The target was a YbjN domain-containing protein.

Target sequence: MANMAAKVTAAFFDSEGIKYDLTGENQEVILTGFAMHNRPGTQRLIIHFDDDEEGVAIRAFEIAKFPEEKLDAMYKLVNTLNDRFRWIKFTVDEKDFTITAADDAVIQIDSCAQEVMQCSMQMLGIIDKAYADIMKGIFS

Starting minibinder sequence: NEMRSEVEALVKLIIALSNGKNKKKVKELVEIIEEAYDRIMESARRRGRSKAQKRRAEKIFLRFVISLIREFLEEIKEDEQ

Structure prediction before any mutation:
């Protein structure tokens, strides 16, 4: 059976004019993207709804890419960002030398569209605020 | 209430538009719509949602129903090919 929370959220995205793809074996994954304000381009979000429909994982992969020799510096950078910002966590991907922002949230079926939208916008806002510090860490 | 009556009217319309075809898919669609309504409204009741929050939940439910109907119509169109 298709994931109802994901489909409810997708229907809300449709009504708001938000472009997305719905994927996954049970249509439990929303793929979308939003224009950023403090950096160029669009940040993609992967929104993965739990099978029990009581939780959601939101991931912003590749918010920054850094050269391999900066790996140790990036660990210190993400620790600083995580200390500074609430709600989300920043991590380093050692395989592709990128930084990821992640959120996990509790949802309710009657309000999941709003909860996902709020968490997504909060994540994007934090990424925008962190961007200058991220670039400083990469290029300093 | 009014939303319950609107759901019942939509179910009757779906059955009429199928014209006796696709009975299994129509039954599945109706069951999903009814389950969604029950789950969403019970969740709102359990959480003690305000009148405004319940109306918002009802609007989201209606958007979901429209999405399901669109998918259903695309499926029966494909099956007729």
């Amino acid at each position: 059976m298709a994931n109802m929370a994901a489909k409810v959220t997708a229907a809300f995205f449709d009504s708001e004019g938000i472009k997305y793809d719905l994927t996954g074996e049970n249509q439990e994954v929303i793929l979308t993207g939003f224009a950023m304000h403090n950096r160029p381009g669009t940040q993609r979000l992967i929104i993965h709804f739990d099978d029990d429909e009581e939780g959601v994982a939101i991931r912003a992969f590749e918010i920054a890419k850094f050269p391999e020799e900066k790996l140790d510096a990036m660990y210190k950078l993400v620790n600083t960002l995580n200390d500074r910002f609430r709600w989300i966590k920043f991590t380093v991907d050692e395989k592709d030398f990128t930084i990821t922002a992640a959120d996990d949230a509790v949802i309710q079926i009657d309000s999941c569209a709003q909860e996902v939208m709020q968490c997504s916008m909060q994540m994007l806002g934090i990424i925008d605020k962190a961007y200058a510090d991220i670039m400083k860490g990469i290029f300093s | 209430n009014e939303m319950r009556s609107e759901v019942e009217a939509l179910v009757k319309l779906i059955i009429a538009l199928s014209n006796g075809k696709n009975k299994k898919k129509v039954k599945e669609l109706v069951e999903i719509i009814e389950e969604a309504y029950d789950r969403i409204m019970e969740s709102a009741r359990r959480r003690g949602r305000s009148k405004a929050q319940k109306r918002r939940a009802e609007k989201i439910f209606l958007r979901f129903v429209i999405s399901l109907i669109r998918e259903f119509l695309e499926e029966i169109k494909e099956d007729e090919q």

All structures and changes in binding described here were computational predictions, and none was confirmed by measurement.

Round 1 changed Phe64 to Tyr in the binder's third helix, and the predicted affinity for the target rose. Both rings lay against target Met4, Lys7 and Val8, so the added hydroxyl had no evident role. Elsewhere, binder Ile40 gained contact with target Met4 and binder Ala57 with target Asp110, while binder Glu35 and Arg39 left target Met4 and Ile109, respectively. The benefit may have come from this repacking. The variant became the parent, the design on which further substitutions were made.

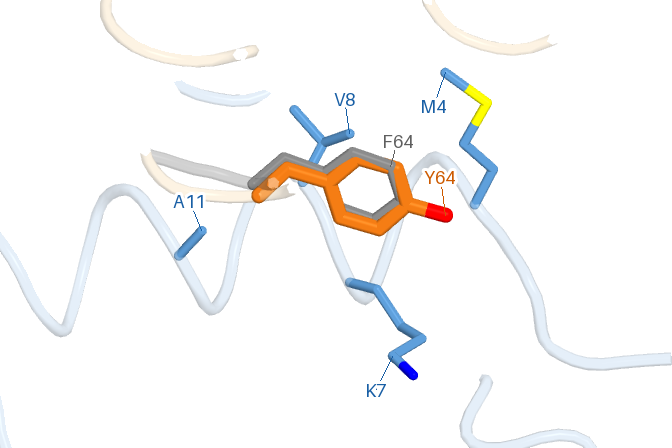
Phe64 to Tyr, with the old side chain in gray, the new one in orange, and target Met4, Lys7, Val8 and Ala11 in blue. Here and below, any dashes link polar atoms that lie close in one sampled model; the discussion ignores those that don't recur across predictions.

In round 2, Ser43 to Met in helix 2 and Tyr64 to Ala were together predicted to make a much poorer binder than the parent. Met43 touched target Ile109 and Asp110 but gave up serine's hydrogen bond to the latter. Ala64 still met target Lys7 and Val8, but it lost target Met4, as did binder Arg39 and Ile40. Uncovering that hydrophobic side chain was a plausible cost, though neither substitution was tested alone.

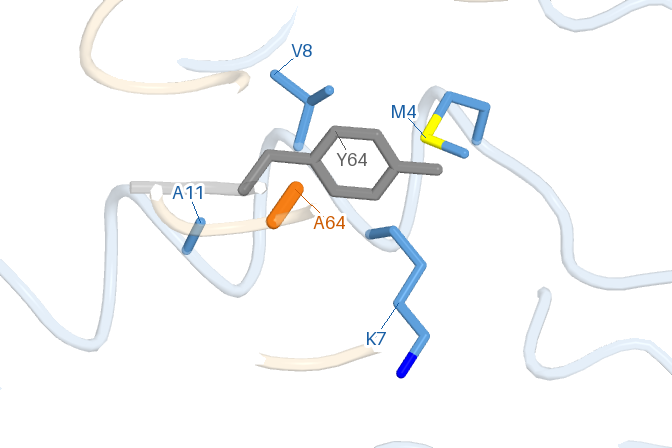
Tyr64 to Ala beside target Met4, Lys7, Val8 and Ala11.

Round 3 paired Arg56 to Leu with Glu71 to Gln, both in helix 3, and the variant lost to the parent on predicted affinity. Leu56 settled against target Gln114, which the arginine had only grazed. Gln71 made a hydrogen bond to target Lys7 where glutamate had made a salt bridge. Losing the charge attraction may have outweighed the added packing.

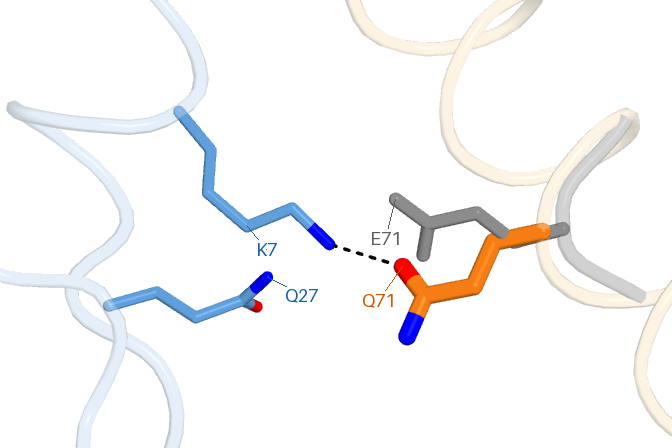
Glu71 to Gln near target Lys7 and Gln27.

In round 4, Arg49 to Trp amounted to a large downgrade in predicted binding. From the loop between helices 2 and 3, Arg49 had formed a salt bridge with target Asp110 and a hydrogen bond with target Ser111. The variant could not be placed reliably on the target, so its contacts were unknown. A bulky, neutral ring was probably a poor replacement for a flexible, positive side chain facing this acidic loop.

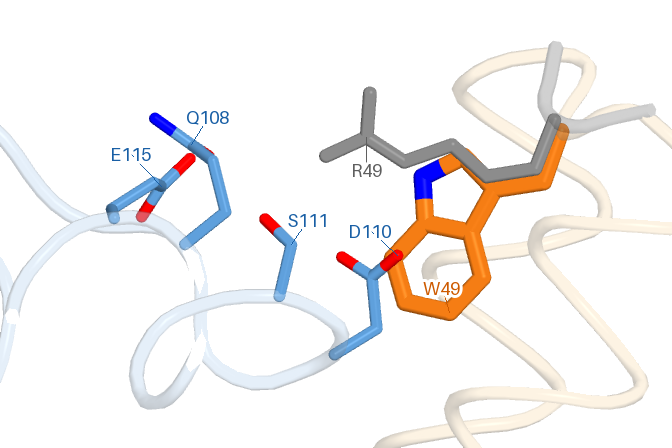
Arg49 to Trp, overlaid on the parent's pose, with target Gln108, Asp110, Ser111 and Glu115.

The round 5 variant, carrying Ala57 to Arg and Arg63 to Ile in helix 3, showed essentially unchanged predicted binding. Arg57 stayed against target Asp110, and Ile63 kept the contact with target Ser15 while adding Ala11. Binder Arg47 gained a hydrogen bond to target Gln108, but binder Ser43 lost its hold on target Asp110. Gains and losses may have cancelled, and the parent was retained.

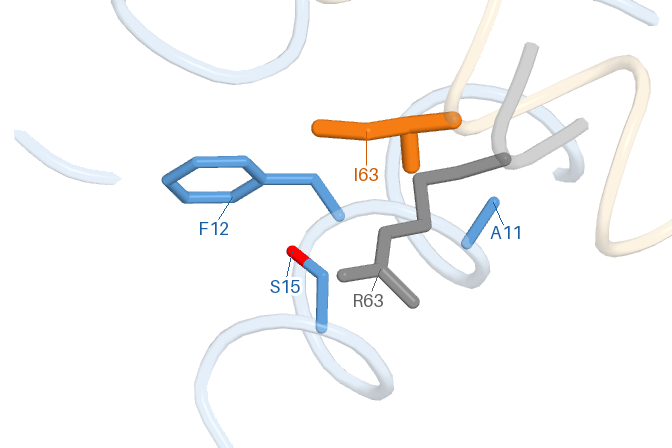
Arg63 to Ile beside target Ala11, Phe12 and Ser15.

Round 6 introduced Ala36 to Gly in helix 2 and Ala52 to Glu in helix 3; predicted binding was enhanced. Ala36 had rested on target Met4, which glycine hardly reached, and position 52 had no lasting target contact in either form. However, binder Phe61 now met target Met4, and binder Arg39 regained target Ile109. Removing a methyl group may have let the helices settle differently, although a contribution from Glu52 could not be excluded. Both substitutions joined Tyr64 in the new parent.

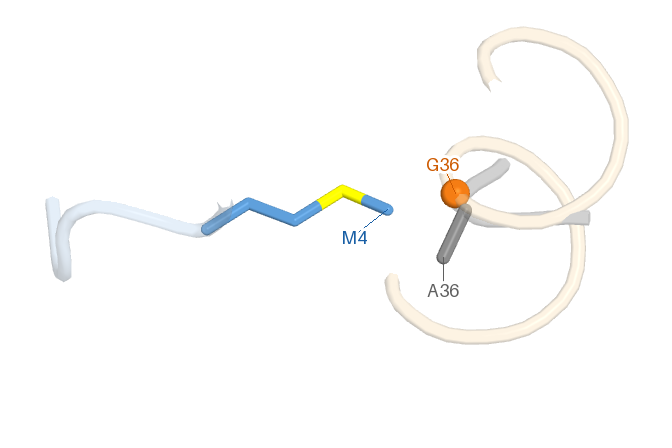
Ala36 to Gly next to target Met4.

With Arg39 to His in round 7, the computed affinity fell. Both side chains reached target Ile109 from helix 2, but only arginine formed a salt bridge with target Glu53. Histidine is shorter and mostly uncharged at neutral pH, so this single substitution pointed to the value of the charge pair.

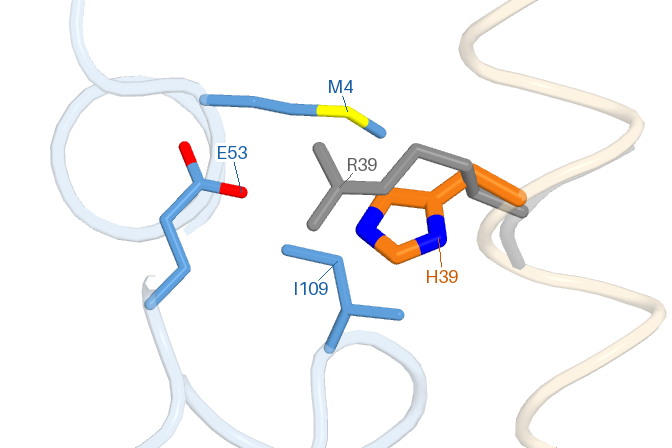
Arg39 to His with target Met4, Glu53 and Ile109.

In round 8, Ile40 to Val in helix 2 was predicted to leave the binder about as good as the parent. Isoleucine had touched target Met4, Ile109 and Asp110, whereas valine, one carbon smaller, kept only the last. The contacts did not explain why this loss was tolerated. Ile40 was kept.

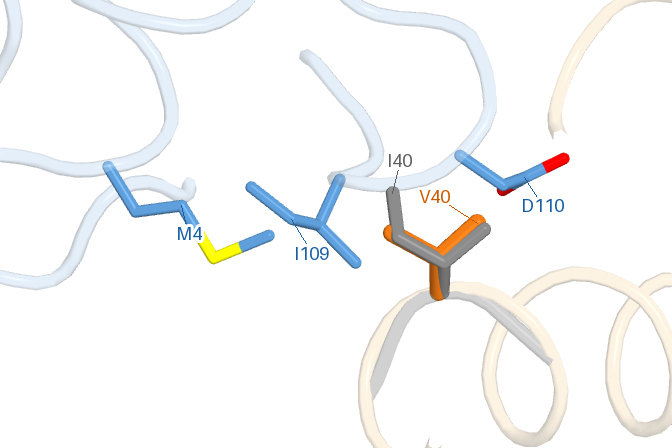
Ile40 to Val among target Met4, Ile109 and Asp110.

The Ile60 to Asp variant of round 9 roughly tied with the parent on predicted affinity. This helix 3 position exchanged hydrophobic packing against target Phe12 for a hydrogen bond to target Gln114. One interaction seemed to compensate for the other, and the substitution was not carried forward.

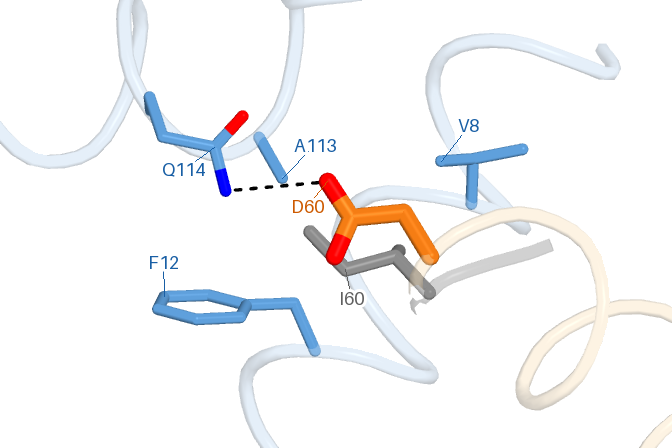
Ile60 to Asp near target Val8, Phe12, Ala113 and Gln114.

Round 10 combined Arg63 to Lys with Leu68 to Lys in helix 3, a steep downgrade for modelled binding. Lys63 touched target Ser15 just as arginine had. Leu68 had brushed target Lys7, while Lys68 found no consistent partner. Such small contact changes did not account for the drop. A new positive charge near target Lys7 may have been repelled, or losing leucine may have disturbed the binder's own packing.

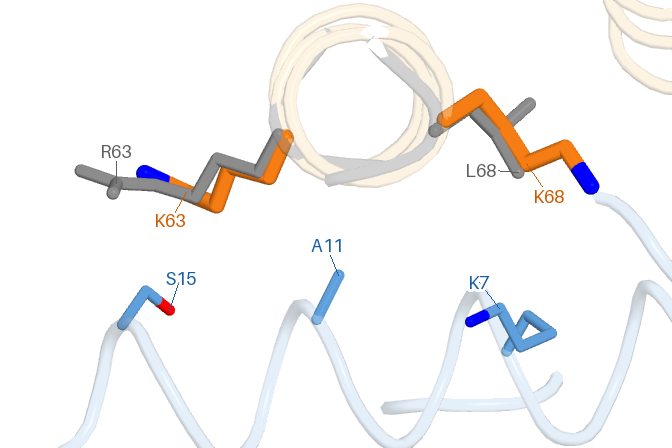
Arg63 to Lys and Leu68 to Lys, with target Lys7, Ala11 and Ser15.

In round 11, the variant with Gly36 to Glu and Glu71 to Trp showed far poorer predicted binding. No trustworthy arrangement of the complex emerged. Tryptophan could not have preserved the salt bridge from Glu71 to target Lys7, and glutamate put bulk and charge where Gly36 had skimmed target Met4. Either or both could have been responsible.

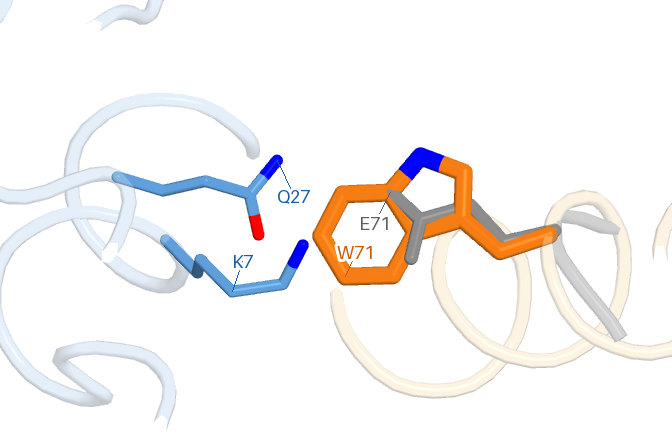
Glu71 to Trp, overlaid on the parent's pose, with target Lys7 and Gln27.

Round 12 brought Gly36 to Asp and Ala57 to Phe; computed binding was greatly diminished. Asp36 pressed on target Met4, Phe57 took over alanine's contact with target Asp110, and binder Ile60 gained target Val8. Contact had increased, but the chemistry looked mismatched, with a carboxylate against a hydrophobic side chain and a large nonpolar ring against an acidic one. The two effects could not be separated.

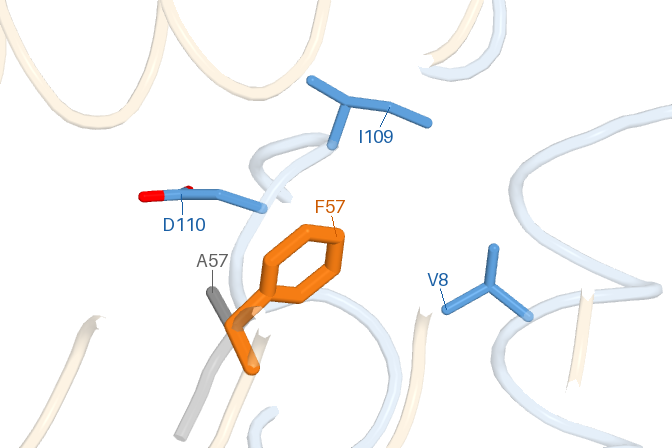
Ala57 to Phe beside target Val8, Ile109 and Asp110.

With Lys77 to Glu in round 13, the predicted affinity stayed about where it was. Neither side chain engaged the target consistently from this position late in helix 3, which probably explained why reversing the charge mattered so little. The parent was retained.

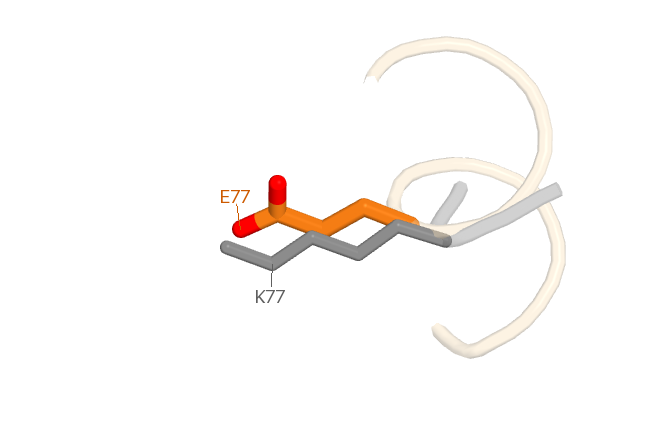
Lys77 to Glu, with no target residue near enough to be drawn.

In round 14, Arg39 to Gln and Leu68 to Met were predicted to leave a much weaker binder than the parent. The modelled placement was too uncertain for new contacts to be read. Neutral glutamine could not supply the salt bridge to target Glu53, echoing round 7. Leu68, despite only glancing contact with target Lys7, had also been replaced in round 10, so both substitutions remained suspect.

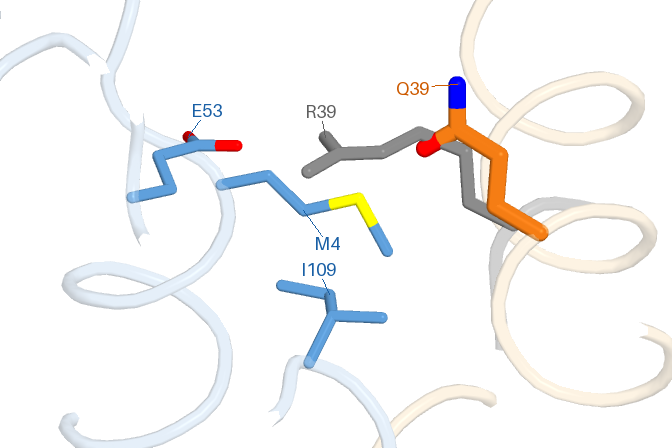
Arg39 to Gln, overlaid on the parent's pose, with target Met4, Glu53 and Ile109.

Round 15 combined Ala57 to Gly with Arg63 to Lys, and the variant came out about level with the parent on predicted affinity. Where alanine had rested on target Asp110, Gly57 only grazed that residue and target Gln114. Lys63 kept target Ser15, and binder Ile60 picked up target Ala113. Neither substitution was adopted, but tolerance of Lys63 here suggested that Lys68 had been the main liability in round 10.

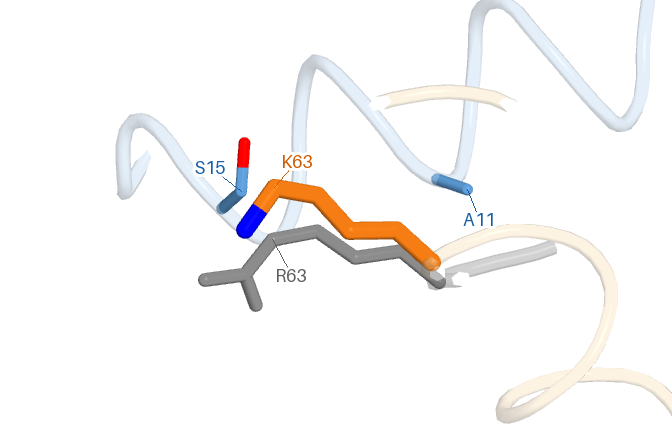
Arg63 to Lys beside target Ala11 and Ser15.

In round 16, Glu71 to Met counted as a downgrade to expected binding. The salt bridge to target Lys7 gave way to a marginal contact. Made alone, this substitution supported what rounds 3 and 11 had suggested, that the negative charge at position 71 was useful.

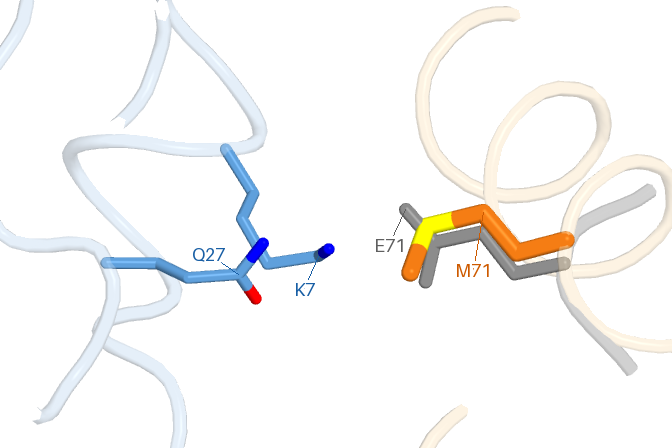
Glu71 to Met near target Lys7 and Gln27.

The round 17 variant, with Val26 to Gly in helix 2 and Arg63 to Leu, showed better predicted binding. Position 26 had no persistent target contact before or after. Leu63 lay against target Ser15 as arginine had, and binder Ile60 gained target Ala113. That gain had also appeared in round 15 without a net benefit, so the contacts did not settle the cause or which substitution deserved credit. Both were carried forward.

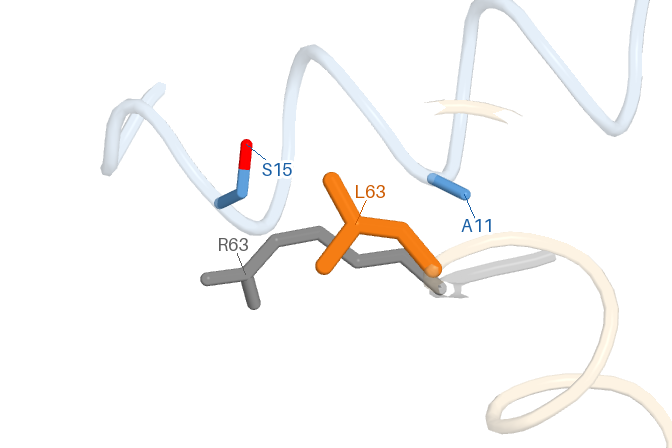
Arg63 to Leu beside target Ala11 and Ser15.

The round 17 variant was the best design overall and was predicted to bind far better than the starting one, with a confidently modelled interface. It carried Val26 to Gly, Ala36 to Gly, Ala52 to Glu, Arg63 to Leu and Phe64 to Tyr.

Final sequence: NEMRSEVEALVKLIIALSNGKNKKKGKELVEIIEEGYDRIMESARRRGRSKEQKRRAEKIFLLYVISLIREFLEEIKEDEQ

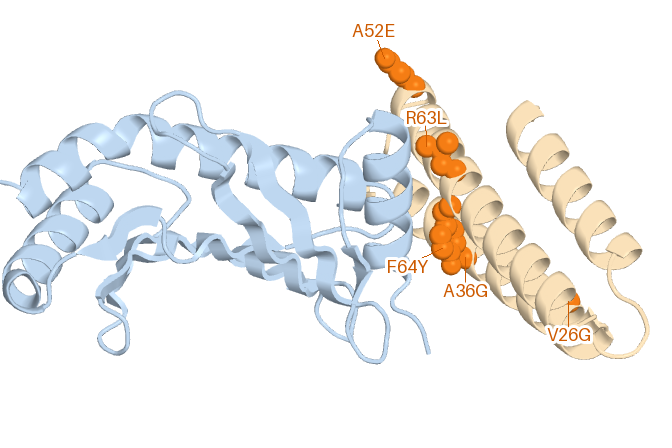
The final complex, with the target in pale blue, the binder in pale orange, and side chains differing from the start as orange spheres.

Against this target, the predictions favored complementary charges around a hydrophobic patch. The binder's key charges were Arg39 facing target Glu53, Arg49 facing target Asp110 and Ser111, and Glu71 facing target Lys7. Replacing any one of them alone weakened predicted binding. For packing, the favored residue at binder position 64 was tyrosine, spanning target Met4, Lys7 and Val8, with binder Ile40 and Phe61 also covering the methionine. Glycine at binder position 36 and leucine at 63 belonged to the best combination, though each arrived with a second substitution. Positions 40, 60 and 77 tolerated the one alternative tried at each.

Beyond preserving the salt bridges, the predictions argued against alanine at binder position 64, methionine at 43, acidic residues at 36, phenylalanine at 57 and replacement of Leu68, with the caution that each was seen only in paired substitutions. Added contact was not enough by itself, and the favored designs kept opposite charges paired and the target's Met4 covered by hydrophobic and aromatic side chains.